A protein surface that mixes carboxylates with aromatic rings makes two demands on a binder at once. The rings offer nonpolar faces to cover, but covering them can strip water from neighbouring acids, which then need new partners. The site considered here, on a cupin domain-containing protein from Niallia taxi, is such a surface, built from several loops, some strands and a short helical stretch. The binder is a nanobody of 116 residues. Nothing here has been tested at the bench: every structure and every effect on binding is a model's prediction.

The target sequence is: MLNIKELLKVTPINGRKYCEFLRENSMSLGIYTLGEKDLDEQLPHSEDEVYIILEGEALINIDGENKAVKEGDVIFVPAFTPHFFTRINGIFKTLVIFSPAEYTNQK

The starting nanobody is: EVQLQASGGGLVQAGGSLRLSCAASRSTYKRYRRGWYRQAPGKQRELVASIYDDGSTLYPDSVKGRFAISRDNAENTVYLQMNSLKPEDTAVYYCNTAVSLALQFWGQGTQVTVSS

Residues are numbered sequentially along each chain, with no antibody numbering scheme. In the starting model, the nanobody's CDR3 lies against target Y18, E102 and Y103, and its CDR1 meets target Q106 and K107. Residues from CDR1, CDR2 and the framework surround target L39 and E41. A script chooses the mutations, and each design is made from the running best and compared with it.

The first design carries A102P in CDR3 and is far inferior by the score. The binder's alanine rests against target Y18 and E20, and its backbone forms a hydrogen bond with target E102. With proline, the model finds no reliable placement for the nanobody. Proline lacks an amide hydrogen and restricts the backbone, so it may both remove that bond and distort the loop. The starting design remains the running best.

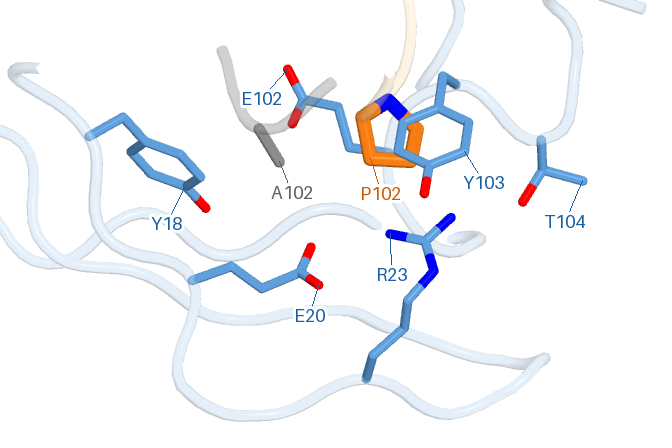
A102P laid onto the earlier pose near target Y18, E20 and E102, with the old side chain in gray, the new one in orange and target residues in blue. Here and below, any dashes link polar atoms that lie close in one sampled model; the discussion ignores those that don't recur across predictions.

L101K, one position earlier in CDR3, gives a design that is superior by the score. The leucine sits among the rings of target Y18, Y32 and F98. Lysine gives up the contact with F98 but keeps the two tyrosines and the backbone hydrogen bond to target E102. It also forms a salt bridge with target E49 and hydrogen bonds with target Q42 and Y51. The pocket appears to have aromatic walls and a polar end, which suits a hydrocarbon chain tipped with a positive charge. This design becomes the running best.

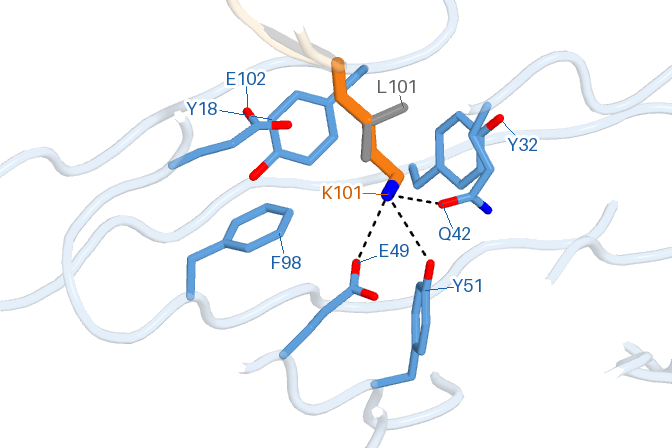
L101K among target Y18, Y32, Q42, E49, Y51 and F98.

With A102S in CDR3, the score is about the same. Serine preserves the alanine's contacts with target Y18 and E20 and its backbone bond to target E102, and adds a side-chain hydrogen bond to E102. That bond may only repay the cost of taking the hydroxyl and the carboxylate out of water. The mutation is not kept.

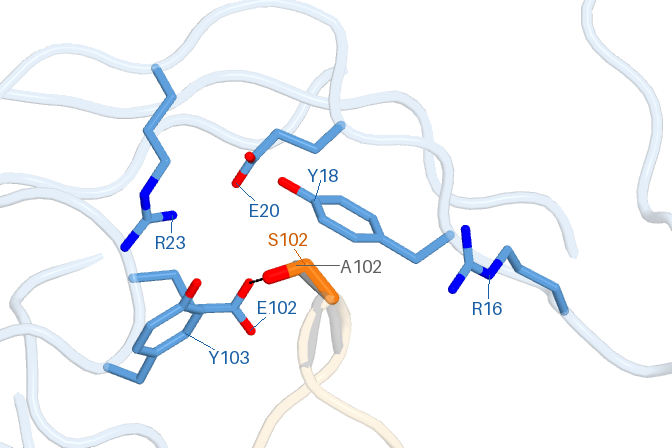
A102S beside target Y18, E20 and E102.

Y59L, in CDR2, scores about level with the running best. Tyrosine and leucine alike only graze target L39, so the exchange has little interface to alter. The binder keeps its tyrosine.

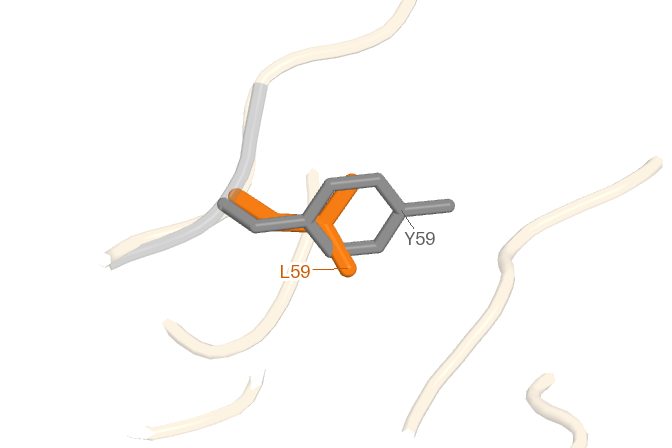
Y59L, with no target residue near enough to be drawn.

The next design introduces S100A in CDR3, and by the score it is superior. The serine donates a hydrogen bond to target E102 and lies against E102 and Y103. Alanine loses the bond while retaining both packing contacts. A plausible reading is that the hydroxyl does not earn its burial here, and that a plain methyl group fits better beside the tyrosine ring. S100A joins L101K in the running best.

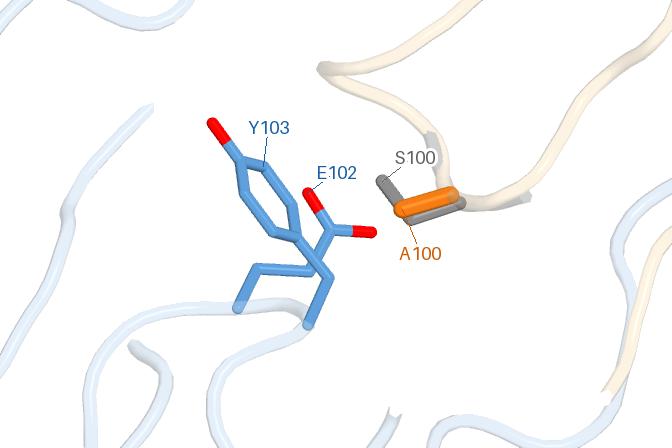
S100A against target E102 and Y103.

L58Y and Y59F together, both in CDR2, make a design far inferior by the score, with no dependable model of the complex. Binder L58 normally nestles against target L39 and E41, whereas binder Y59 is marginal to the interface. Crowding by the larger ring at position 58 is a reasonable suspicion, but the two mutations are not tested separately. Neither is retained.

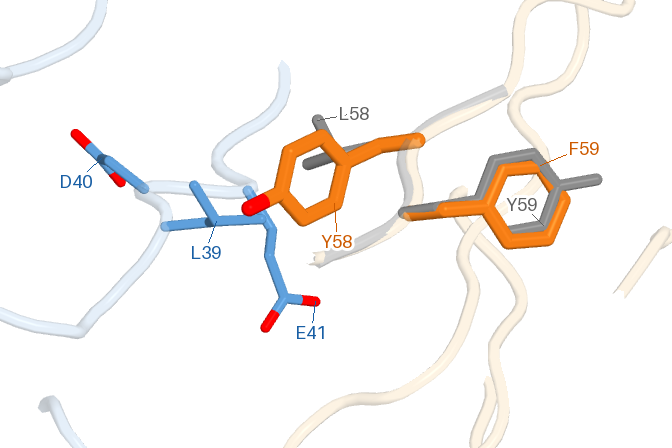
L58Y and Y59F superimposed on the earlier pose, near target L39, D40 and E41.

A102S is tried again, now with alanine at binder position 100, and the score is once more essentially unchanged. This time the serine hydroxyl bonds to both target E20 and E102, with the alanine's contacts preserved. Elsewhere, the hydrogen bond from binder S50 to target E41 disappears. The extra polar contacts bring no net predicted gain, and the running best stays as it is.

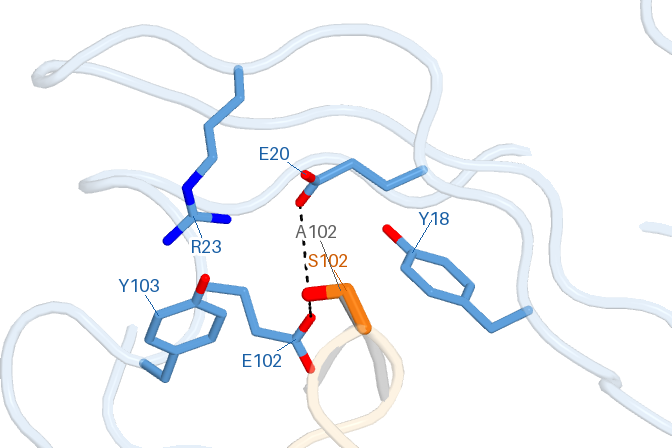
A102S with target Y18, E20, R23 and E102.

The CDR1 mutation R31H proves far inferior by the score. In the running best, the arginine's only clear contact is a hydrogen bond from its backbone to target Q106, which histidine could in principle also make. Yet the variant cannot be placed on the target with confidence. The contacts do not explain the loss, and the arginine stays.

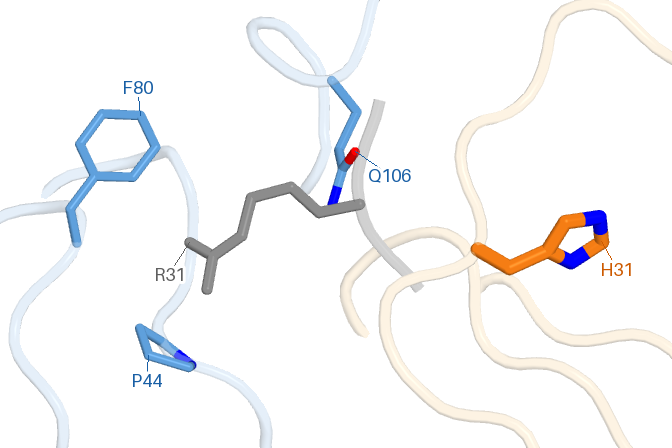
R31H overlaid on the earlier pose, near target P44, F80 and Q106.

Y32I, at the next position of the binder's CDR1, makes no real difference to the score. Both side chains merely brush target L43, so the ring seems to contribute little there that isoleucine cannot. The mutation is set aside.

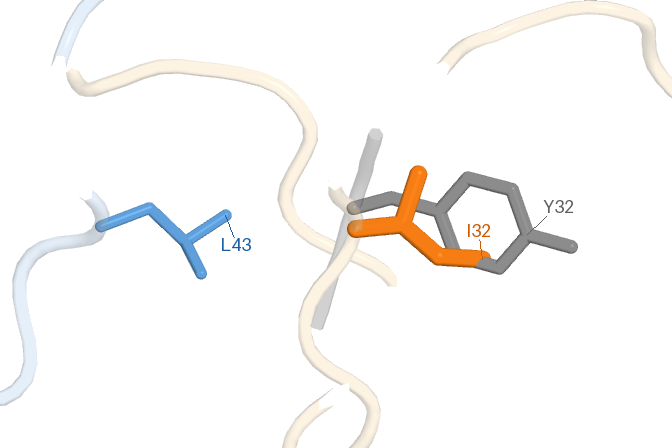
Y32I near target L43.

A design with Y52D in CDR2 is inferior by the score. The binder's tyrosine covers target E41 and L43 and donates a hydrogen bond to the backbone of E41. Aspartate keeps only a glancing contact with L43. Two other contacts with E41 also lapse: the packing of binder Y37 and the hydrogen bond from binder S50. A short acid probably fails both to reach across this loop and to suit the nearby negative charge. The tyrosine is retained.

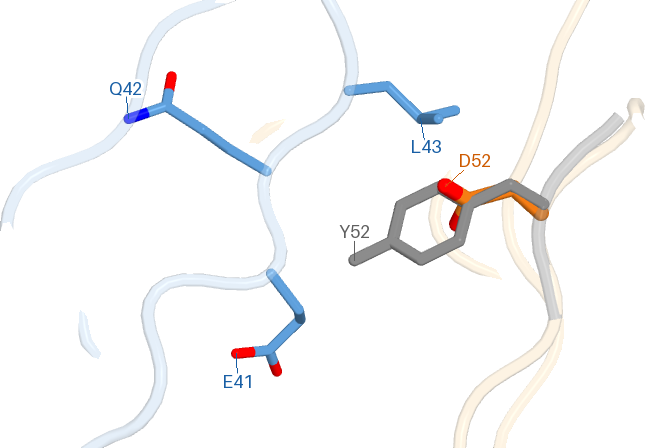
Y52D facing target E41, Q42 and L43.

Combining S50V in CDR2 with A102S in CDR3 yields a design superior by the score. Valine replaces the serine's hydrogen bond to target E41 with packing against the same residue, and binder S102 again bonds to target E20 and E102. Binder R33 loses its packing against target L43, and binder Y37 its packing against E41. Since A102S alone is neutral on this same background, the gain points to the valine, at least in this pairing. Target E41 still has polar partners in binder R33 and Y37, so nonpolar cover may be worth more to it than another hydroxyl. Both mutations enter the running best.

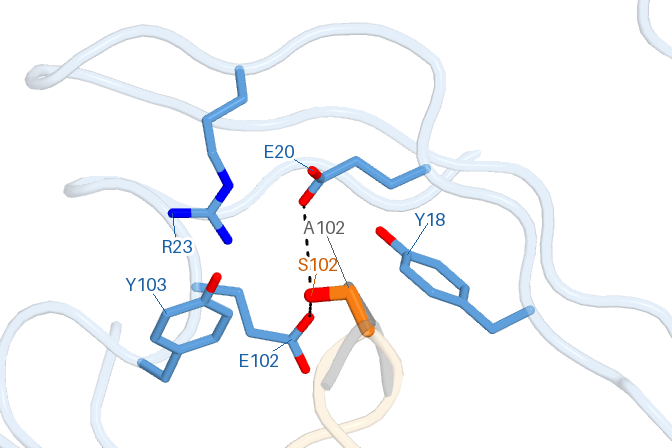
A102S, one of this design's two mutations, beside target Y18, E20 and E102.

K101L restores the original CDR3 leucine, and the result is inferior by the score. Leucine still touches target Y18 and Y32 and holds the backbone bond to target E102. It forfeits the salt bridge to target E49 and the hydrogen bonds to target Q42 and Y51. This reversal supports the inference that the lysine's charged tip supplies its advantage, and the lysine is kept.

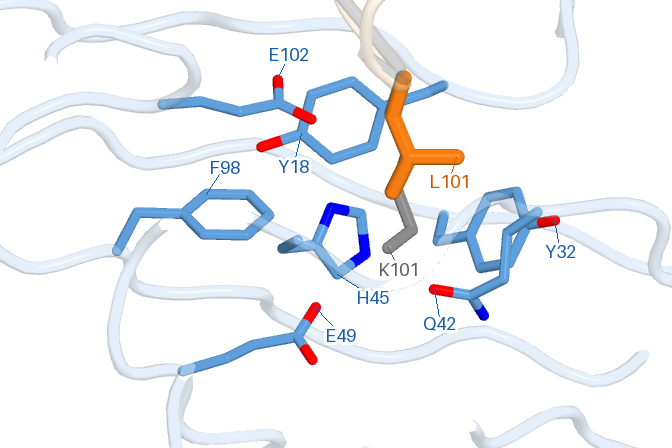
K101L among target Y18, Y32, Q42, E49 and F98.

Y59F in CDR2, paired with K101N in CDR3, is far inferior by the score, and no trustworthy pose emerges. Asparagine is uncharged and probably too short to span the pocket from target Y18 to E49 as lysine does. Binder position 59 hardly meets target L39, which makes it the less obvious cause. Still, Y59F also appears in the earlier pair with L58Y and cannot be cleared. Both mutations are dropped.

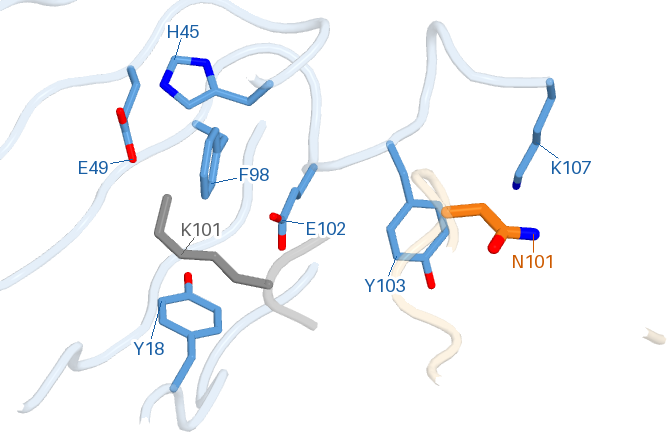
K101N, one of the two mutations, laid onto the earlier pose near target Y18, H45, E49 and F98.

By the score, the CDR3 mutation L103A is far inferior. The binder's leucine has a single partner, the ring of target Y103, and with alanine the predicted binding mode becomes uncertain. A methyl group presumably covers too little of that ring, although the leucine may also support the shape of its own loop. It stays in place.

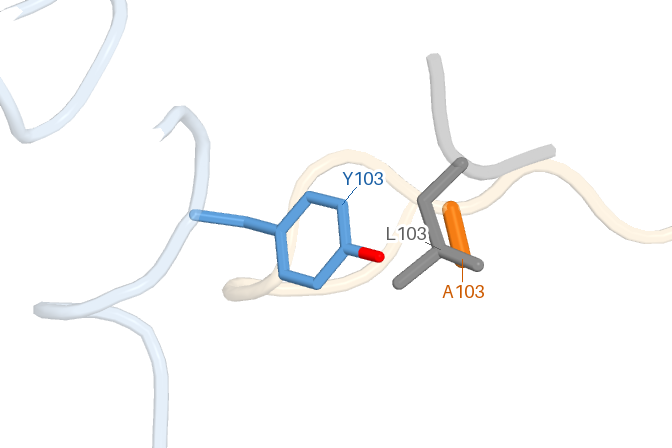
L103A set on the earlier pose, next to target Y103.

The next design joins R33I in CDR1 to K101I in CDR3 and is far inferior by the score. Binder R33 normally lies along target E41, forming a salt bridge with its side chain and a hydrogen bond with its backbone, while binder K101 pairs with target E49. Isoleucine can make neither ion pair, and the model settles on no convincing complex. The loss cannot be divided between the two mutations, and neither is carried forward.

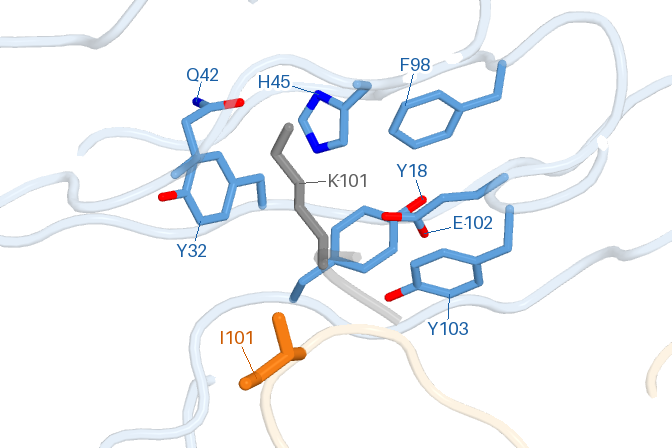
K101I, one of the two mutations, near target Y18, Y32, Q42 and F98.

A100R in CDR3 also comes out far inferior by the score, leaving the nanobody's position unresolved. The alanine fits against target E102 and Y103, and an arginine might seem a natural partner for the glutamate. With serine tolerated and alanine preferred, however, the likelier constraint is space. The running best keeps its alanine.

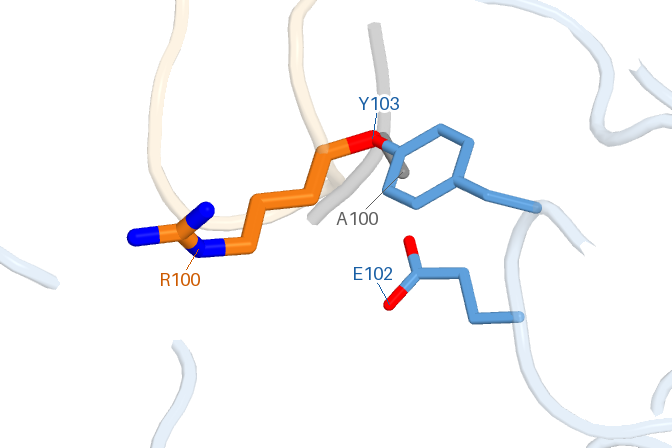
A100R overlaid on the earlier pose at target E102 and Y103.

With R31L in CDR1, the design is far inferior by the score. In the current running best, the arginine lies against target F80 as well as bonding through its backbone to target Q106. Leucine could plausibly pack against a phenyl ring too, yet it gives no reliable pose. As histidine fares similarly, arginine's length or charge may matter in ways these contacts do not reveal. R31L is discarded.

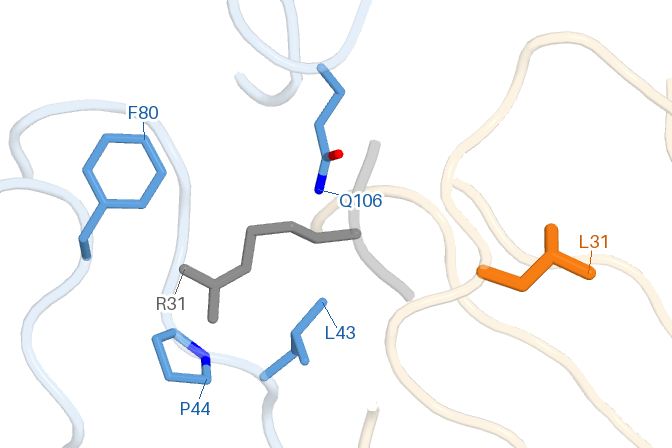
R31L superimposed on the earlier pose, near target L43, P44, F80 and Q106.

R33Y, also in CDR1, is far inferior by the score, and the docking is again uncertain. Tyrosine can donate a hydrogen bond, but it cannot reproduce the arginine's salt bridge to target E41, and its rigid ring may fit poorly along that loop. Made alone, this mutation indicates that the predicted interface depends on binder R33, which is retained.

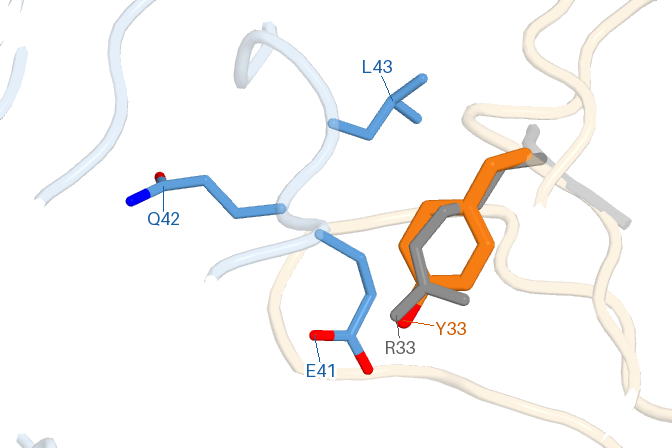
R33Y laid onto the earlier pose beside target E41, Q42 and L43.

The charge reversal K101E in CDR3 produces a design far inferior by the score, with no credible placement on the target. Lysine bonds to target Q42, E49 and Y51, whereas glutamate would bring a second carboxylate toward E49. Repulsion and the cost of burying an unpaired acid are likely explanations, given that neutral leucine is tolerated in this pocket. The running best is unchanged.

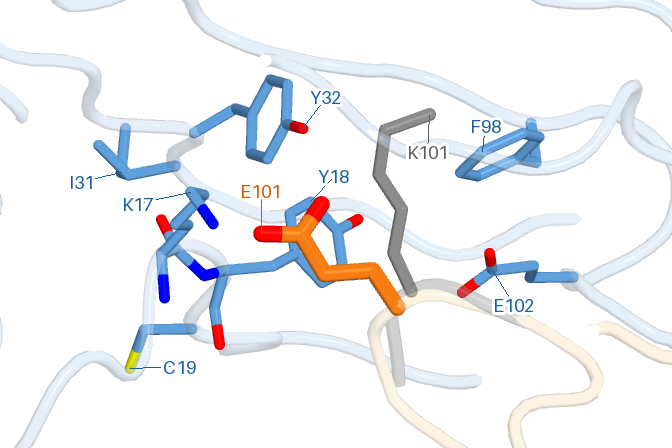
K101E placed on the earlier pose, near target Y18, Y32, F98 and E102.

The best design overall therefore carries S50V, S100A, L101K and A102S. It is far superior to the starting nanobody by the score, and its interface is predicted with confidence.

Its sequence is: EVQLQASGGGLVQAGGSLRLSCAASRSTYKRYRRGWYRQAPGKQRELVAVIYDDGSTLYPDSVKGRFAISRDNAENTVYLQMNSLKPEDTAVYYCNTAVAKSLQFWGQGTQVTVSS

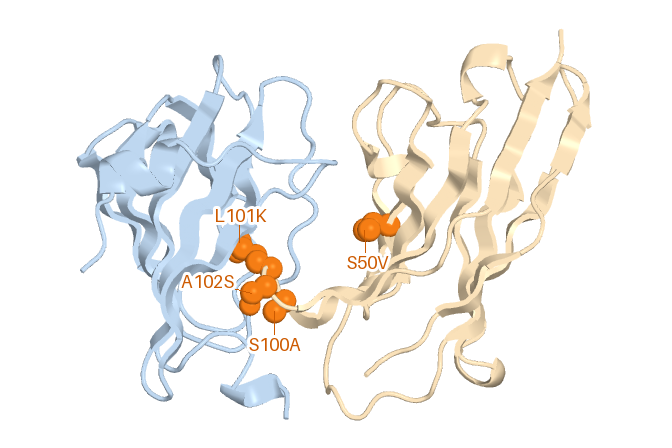
The final complex, with the target in pale blue, the binder in pale orange and the side chains that differ from the start as orange spheres.

For this target, the predictions favor a long, positively charged side chain at binder position 101, able to pass target Y18 and Y32 and reach Q42, E49 and Y51. Leucine is a poorer substitute there, and an acid is strongly disfavored. The flanking binder positions do best with small residues: alanine at 100, where arginine is disruptive, and alanine or serine at 102, where proline should be avoided. Binder position 103 calls for a substantial nonpolar side chain, such as its leucine, against target Y103.

Around target E41, the predictions favor a mixture of charge and cover from the binder: arginine at 33 for the salt bridge, tyrosine rather than an acid at 52, and valine at 50 for packing. Binder L58 is prudently left alone, though the evidence comes only from a double mutation. Binder R31, near target F80 and Q106, is worth preserving even without a clear explanation. The binder's peripheral positions 32 and 59 accept isoleucine and leucine, respectively, without gain. Across the site, predicted binding is served by pairing target E41 and E49 with positive charges and fitting the surfaces around them closely, while an added hydroxyl offers no advantage by itself.